# Fitting a minibinder to a bacterial STAS domain

How does a small protein cover greasy side chains without stranding the polar groups between them? That is the problem posed by this STAS domain-containing protein from Gammaproteobacteria, whose largely helical site mixes leucine, isoleucine and alanine with polar and charged residues. Every structure and outcome here is a computational prediction, with no experimental test behind it.

The target sequence: MTNRTSFSCGENLDIAHANSMHQRLQKSLQKSAVIELKADKVSKADTAGLQLLAALAIEVTRRGGHLIWKKPSDTLLTTAQQLGLSQALMLENT

The starting 92-residue minibinder: DDEDEDEDDEAEFAAFSEEAKEFAYEMMFEVVGEAIEELEKENFEGLSLKEEEKAFIKAIKKAVKKMGVSKKQRKAVVKLARRQLKKFRASQ

Predicted starting complex, target first:
Amino acid sequence: MTNRTSFSCGENLDIAHANSMHQRLQKSLQKSAVIELKADKVSKADTAGLQLLAALAIEVTRRGGHLIWKKPSDTLLTTAQQLGLSQALMLENT
Amino acid sequence: DDEDEDEDDEAEFAAFSEEAKEFAYEMMFEVVGEAIEELEKENFEGLSLKEEEKAFIKAIKKAVKKMGVSKKQRKAVVKLARRQLKKFRASQ
């Protein structure tokens, strides 16, 4: 088991890509409950994409881990705020 | 029509038994994956963010029904999903 694993969010956190992301995230969870999310290229996000990541936050917490955000894009931050999900995604923790 | 009645979701989720709440947390990642598959079939284009949230909750309900779990377990999962969506709206 590794100390943490990296996951690249890519450009699209939306319904069209969410199923593929869910499958990739399941594999990341098999490696570690601490997941580093690289989100610097996110240019599209919707409710489905962000709810997937909110569900991930619940799952890593259940496993005793947490999320680490790397360079979340303005699009990601703005959309999460508009949906009321910033705290659930661990984006507002200090 | 459930949207305005869900403002008490945090309290209603807390009122579930510890077993039902634990089940909801345990299943959420799988349930959301199934819900995403349902949403792909129904097209998400042109919806407002509020309409997207309603569609997502509907997909959660369908996904949980497919899992063959108890009625109490289904209600707890749906309530947790609603709580996630509305956690900050009341504070704004």

Each mutant is built on the working design, the best so far, and compared with it. Substitutions are always in the binder.

## 1. F29D/E40D/L80H

F29D/E40D/L80H is predicted to be strongly deleterious. The binder's Phe29, in helix 2, originally lies among the target's Leu29, Leu52, Ala55 and Leu56, while binder Glu40 meets target Ile15 and binder Leu80 grazes target Ile58. The mutant cannot be placed reliably, so its contacts are unknown. Burying a charge among leucines is a plausible cause, though it is not tested alone.

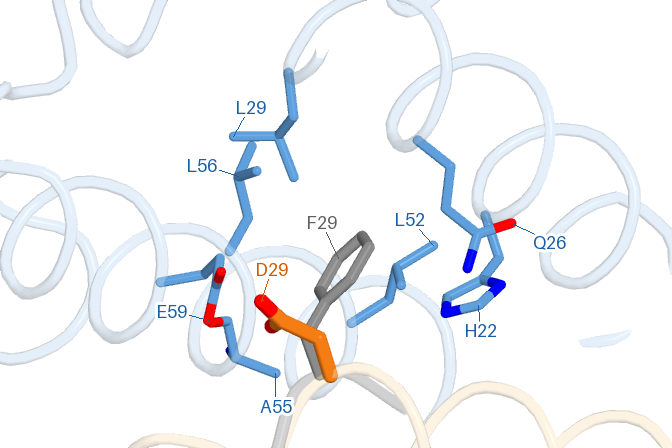
F29D, overlaid on the earlier pose near target Leu29, Leu52, Ala55 and Leu56, with the old side chain gray, the new one orange and target residues blue. Each close-up shows one of several predicted models, with close polar atoms joined by dashes; the discussion ignores those that don't recur across predictions.

## 2. V32N/E40H/Q84Y

For V32N/E40H/Q84Y, the prediction is strongly deleterious. Binder Val32 touches target Leu52 and Ala55, whereas asparagine keeps only Ala55. The binder's new His40 merely skims target Ile15 and Ala16, and its Tyr84 meets target Ile58 as glutamine did. An amide probably suits the nonpolar patch poorly, but any of these substitutions could contribute.

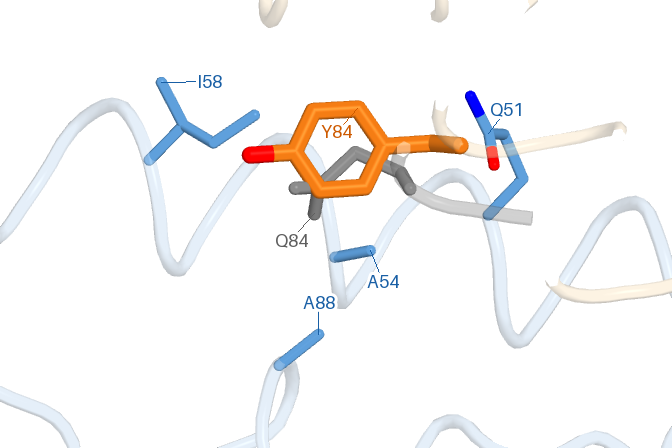
Q84Y beside target Gln51, Ala54, Ile58 and Ala88.

## 3. E52L

E52L alone is predicted to be deleterious. Binder Glu52, in helix 3, hydrogen-bonds to target Thr47 and its backbone, but sits near the like charge of target Asp46. Leucine removes both the repulsion and the bonds, leaving only a glancing contact. Those bonds seem to be worth more than the repulsion costs.

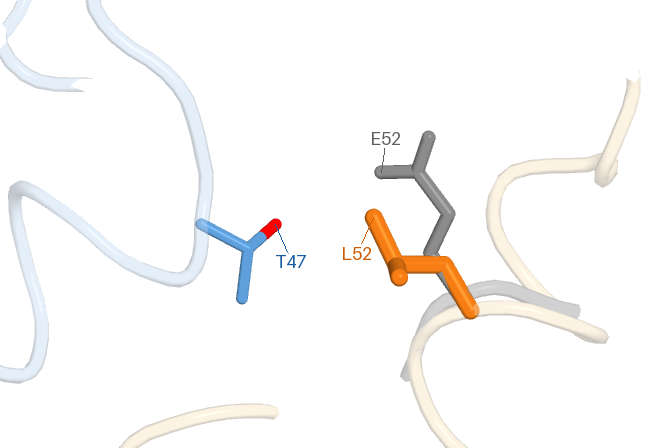
E52L beside target Thr47, with the old binder overlaid on the new pose.

## 4. F44L/F56D/F88W

F44L/F56D/F88W comes out as strongly deleterious in the prediction. At binder position 44, leucine gives up phenylalanine's contacts with target Ile15 and Asp46. Binder Phe56 covered target Thr47, Ala48 and Gln51, a surface aspartate hardly reaches. Binder Trp88 extends beyond target Gly84 and hydrogen-bonds to the backbone of target Leu83, yet this apparently cannot offset the losses, which include binder Glu52's bond to the Thr47 backbone.

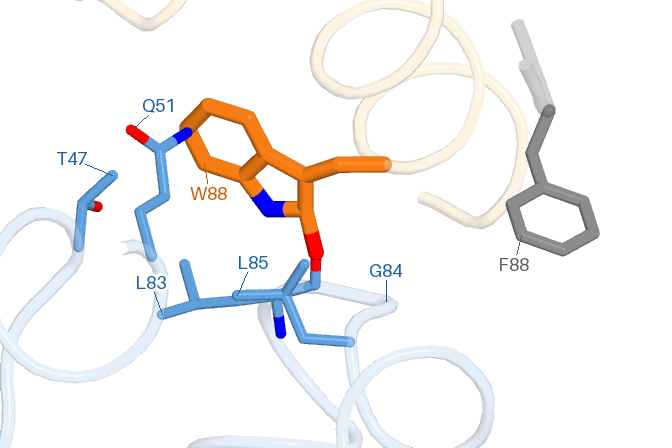
F88W near target Thr47, Leu83, Gly84 and Leu85, with the old binder overlaid on the new pose.

## 5. F44Y

F44Y is predicted to be neutral. Unlike phenylalanine, the binder's tyrosine makes no lasting contact with target Ile15 or Asp46, suggesting that this loop contact is dispensable.

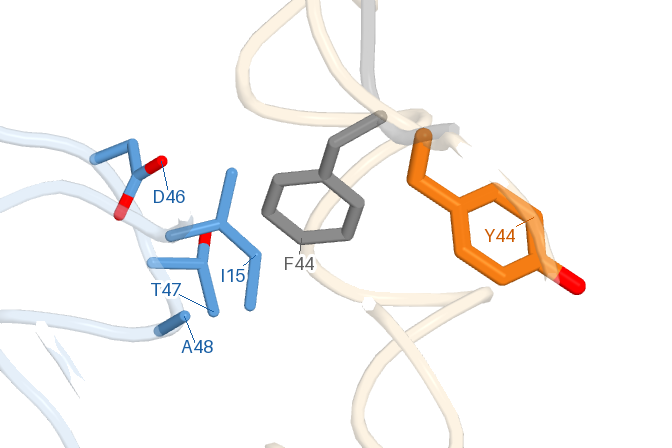
F44Y with target Ile15, Asp46, Thr47 and Ala48.

## 6. F29L/E37H/F44Y

F29L/E37H/F44Y is also predicted to be neutral. Binder Leu29 keeps the backbone hydrogen bond to target His22 and still touches target Ala55 and Glu59, but no longer reaches the leucines. Binder position 37 still brushes target Asn19, and this time the binder's Tyr44 retains target Ile15 and Asp46. Position 29 may need nonpolar character more than an aromatic ring.

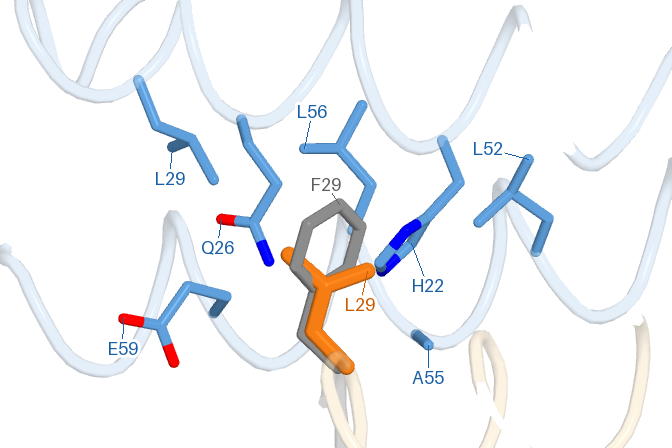
F29L among target His22, Leu52, Ala55 and Glu59.

## 7. E26W/L39I/E52Y

The prediction for E26W/L39I/E52Y is strongly deleterious. Beforehand, binder Glu26, Leu39 and Glu52 meet target Arg62, Ile15 and Thr47, respectively; afterwards, no trustworthy binding arrangement emerges. A bulky tyrosine may be unable to reproduce the Thr47 hydrogen bonds, but we cannot separate its effect from the others.

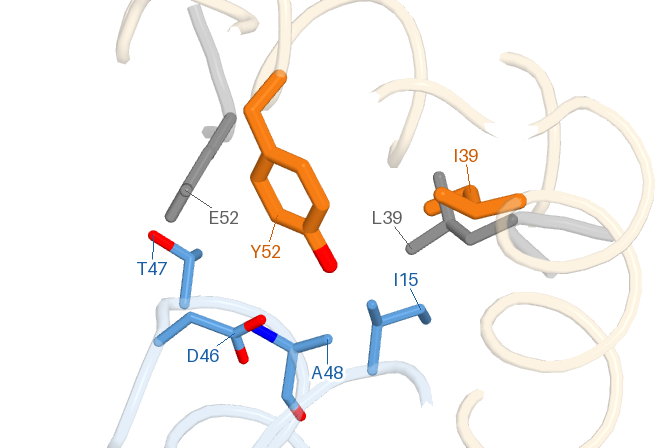
E52Y and L39I with target Ile15, Asp46, Thr47 and Ala48.

## 8. L85R

L85R is predicted to be beneficial, and becomes the working design. In the loop after helix 4, binder Leu85 touched target Gln51; arginine instead lies against target Leu83. Next door, binder Lys86 gains a backbone-to-backbone hydrogen bond with target Gly84, although binder Phe56 loses target Ala48. No salt bridge appears, so the gain may reflect a better-seated loop, with arginine's long side chain offering nonpolar contact while its charge can remain solvated.

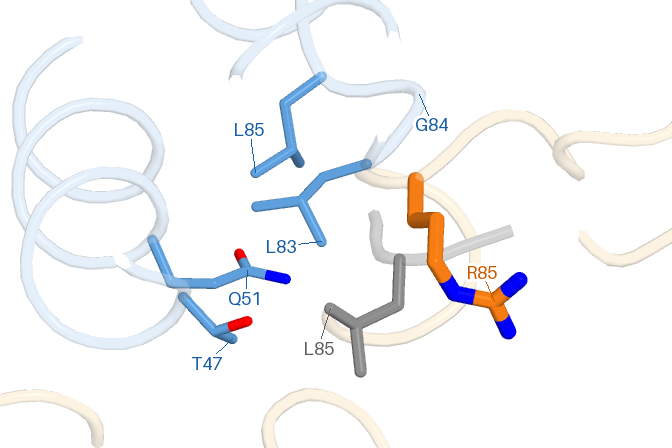
L85R near target Gln51, Leu83 and Gly84.

## 9. I36V/A81L/K86Y

I36V/A81L/K86Y has a neutral predicted effect. Shortening binder Ile36 preserves contact with target Ala18 and Asn19 but loses target Leu52, while the larger binder Leu81 reaches target Gln51 more fully. The binder's Tyr86 lacks the backbone bond to target Gly84, and its Glu40 gains a hydrogen bond to target Asn19. Gains and losses may cancel; the Gly84 bond, at least, looks replaceable.

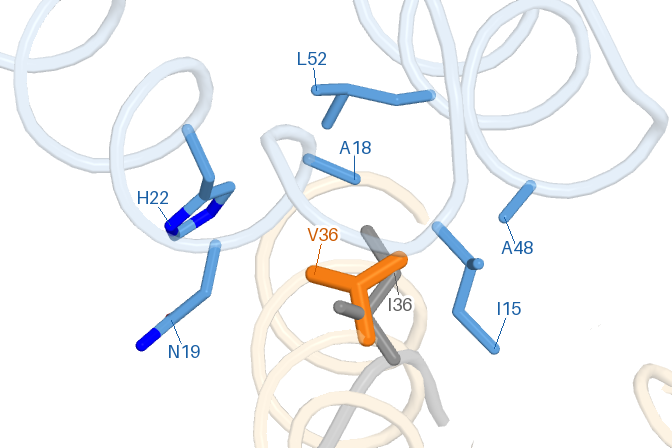
I36V with target Ala18, Asn19 and Leu52.

## 10. I36R/E40Q/F44W

I36R/E40Q/F44W is predicted to be strongly deleterious. Binder Arg36 hydrogen-bonds to target Asn19 but abandons target Leu52, binder Gln40 bonds to the backbone of target Ile15, and binder Trp44 loses target Asp46 and Ala48. The bonds to the target's Thr47 and Gly84 backbones also disappear. Since valine loses Leu52 in a neutral mutant, arginine's bulk and charge, or the other substitutions, are likelier causes than that loss alone.

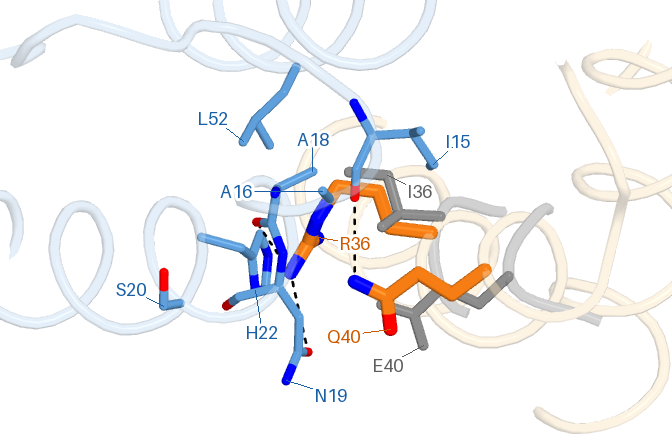
I36R and E40Q near target Ile15, Ala18, Asn19 and Leu52.

## 11. Y25K/E40D/F88M

With Y25K/E40D/F88M, the predicted outcome is neutral. Binder Lys25 keeps tyrosine's contacts with target Ile58 and Arg62. The binder's Asp40 loses target Ile15, and its Met88 loses a faint contact with target Gln81 and Gln82. Neighbours may compensate: binder Glu22 forms a salt bridge with Arg62, and binder Lys41 and Glu45 reach Ile15. This tolerance also makes E40D a less likely culprit in the first mutant.

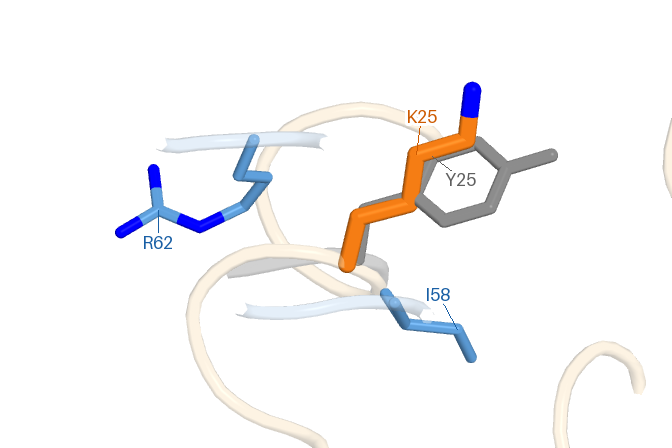
Y25K beside target Ile58 and Arg62.

## 12. E26W/F56H/F88D

A strongly deleterious effect is predicted for E26W/F56H/F88D. Binder Trp26 still touches target Arg62, and binder His56 still touches target Thr47 and Gln51. Binder Asp88 gains hydrogen bonds to the target backbone from Leu85 to Gln87, but approaches the like-charged target Glu92, and binder Lys86 loses its backbone bond. Repulsion, or a more polar ring at position 56, could be responsible; the contacts do not settle it.

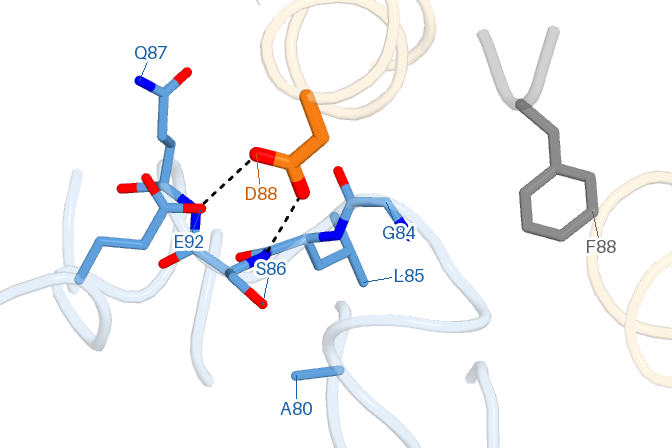
F88D near target Leu85, Ser86, Gln87 and Glu92, with the old binder overlaid on the new pose.

## 13. E37N

E37N is predicted to be neutral. Either side chain only brushes target Asn19, so this binder position probably lies too far out for its charge to matter.

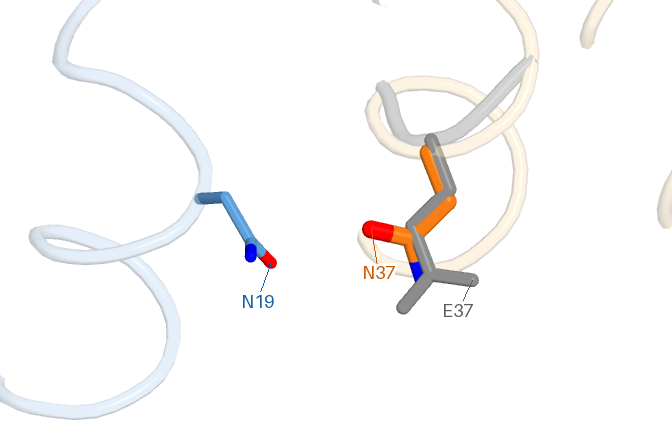
E37N beside target Asn19.

## 14. Y25F

Y25F likewise gives a neutral prediction. The binder's ring still rests against target Ile58 and Arg62, so the hydroxyl appears unnecessary, consistent with the earlier tolerance of lysine.

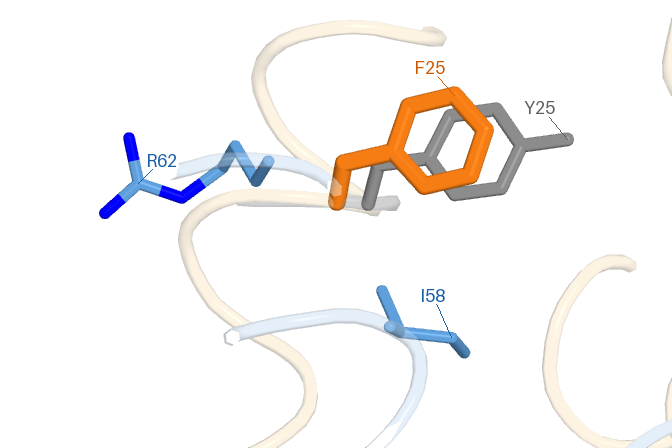
Y25F with target Ile58 and Arg62.

## 15. L49Y/E52I/L80I

L49Y/E52I/L80I is predicted to be strongly deleterious. Binder Tyr49 adds target Gln82 to leucine's contact with target Leu83, while binder Ile80 draws back from target Ile58. Binder Ile52 touches target Thr47 but cannot hydrogen-bond through its side chain. That echoes E52L, although the other substitutions may deepen the loss.

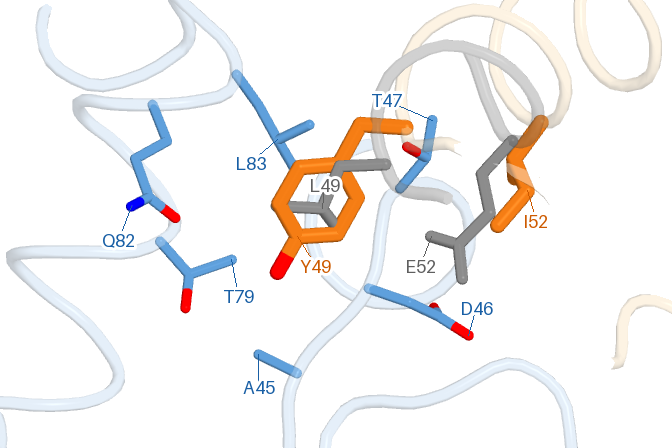
L49Y and E52I with target Asp46, Thr47, Gln82 and Leu83.

## 16. E52Q/E53H/K66E

E52Q/E53H/K66E is predicted to be beneficial, and all its substitutions join L85R in the working design. Binder Gln52 preserves the hydrogen bonds to target Thr47 without placing a negative charge beside target Asp46. Binder His53 only skims target Thr47 and Gln51, binder position 66 stays clear of the target, and binder Glu45 now reaches target Ile15. Relief of repulsion is an attractive explanation, but no mutant isolates E52Q.

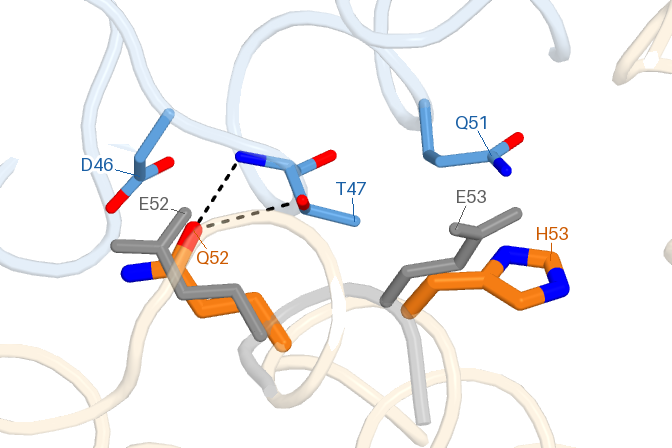
E52Q and E53H near target Asp46, Thr47 and Gln51.

## 17. E40D/L49Q/Q84E

E40D/L49Q/Q84E is deleterious by prediction. Binder Asp40 again loses target Ile15, and binder Gln49 keeps target Leu83 but not Gln82. Binder Gln84 hydrogen-bonded to the backbone of target Ala54; glutamate, lacking the amide donor, loses that bond and contact with target Ala88. Binder Gln52 also loosens from target Thr47. Because E40D was tolerated before, suspicion falls mainly on the other two.

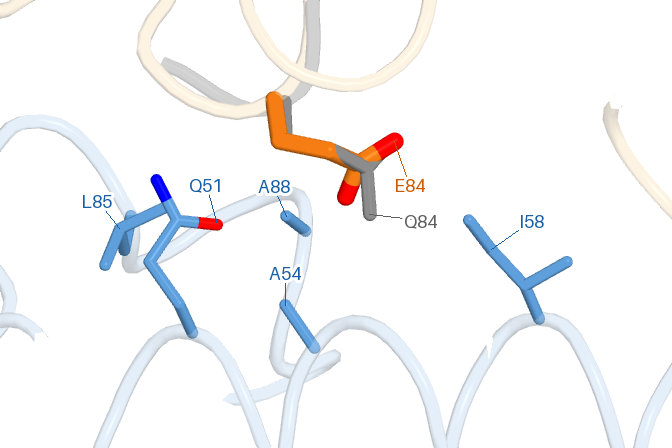
Q84E with target Ala54, Ile58 and Ala88.

## What this target wants

The best design carries E52Q/E53H/K66E/L85R. It is predicted to be a large improvement on the start, with a confidently modelled interface.

Its sequence: DDEDEDEDDEAEFAAFSEEAKEFAYEMMFEVVGEAIEELEKENFEGLSLKEQHKAFIKAIKKAVKEMGVSKKQRKAVVKLARRQRKKFRASQ

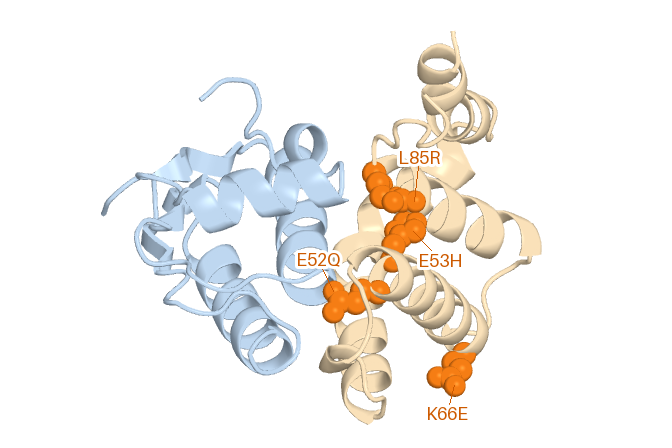
The final complex, with the target pale blue, the binder pale orange and side chains that differ from the start as orange spheres.

The predictions favor a nonpolar face on binder helix 2, with Phe29, Val32 and Ile36 covering the target surface around Leu52 and Ala55. Leucine at 29 and valine at 36 appear tolerable, whereas mutants putting charged or amide side chains on this face fare poorly.

On helix 3, they favor an uncharged hydrogen-bonding side chain, glutamine, at binder position 52 against target Thr47, with binder Phe56 nearby. Toward the binder's end, they favor arginine at 85 against target Leu83 and, more tentatively, glutamine at 84 bonding to the target's Ala54 backbone. Binder positions 25 and 37 look permissive, and 44 accepts tyrosine.

The changes to avoid are nonpolar replacements at binder position 52 and, on evidence from combined substitutions, polar ones at 56, tryptophan at 26 and acids beside target Glu92. New hydrogen bonds at the rim do not guarantee better predicted binding when the established contacts suffer.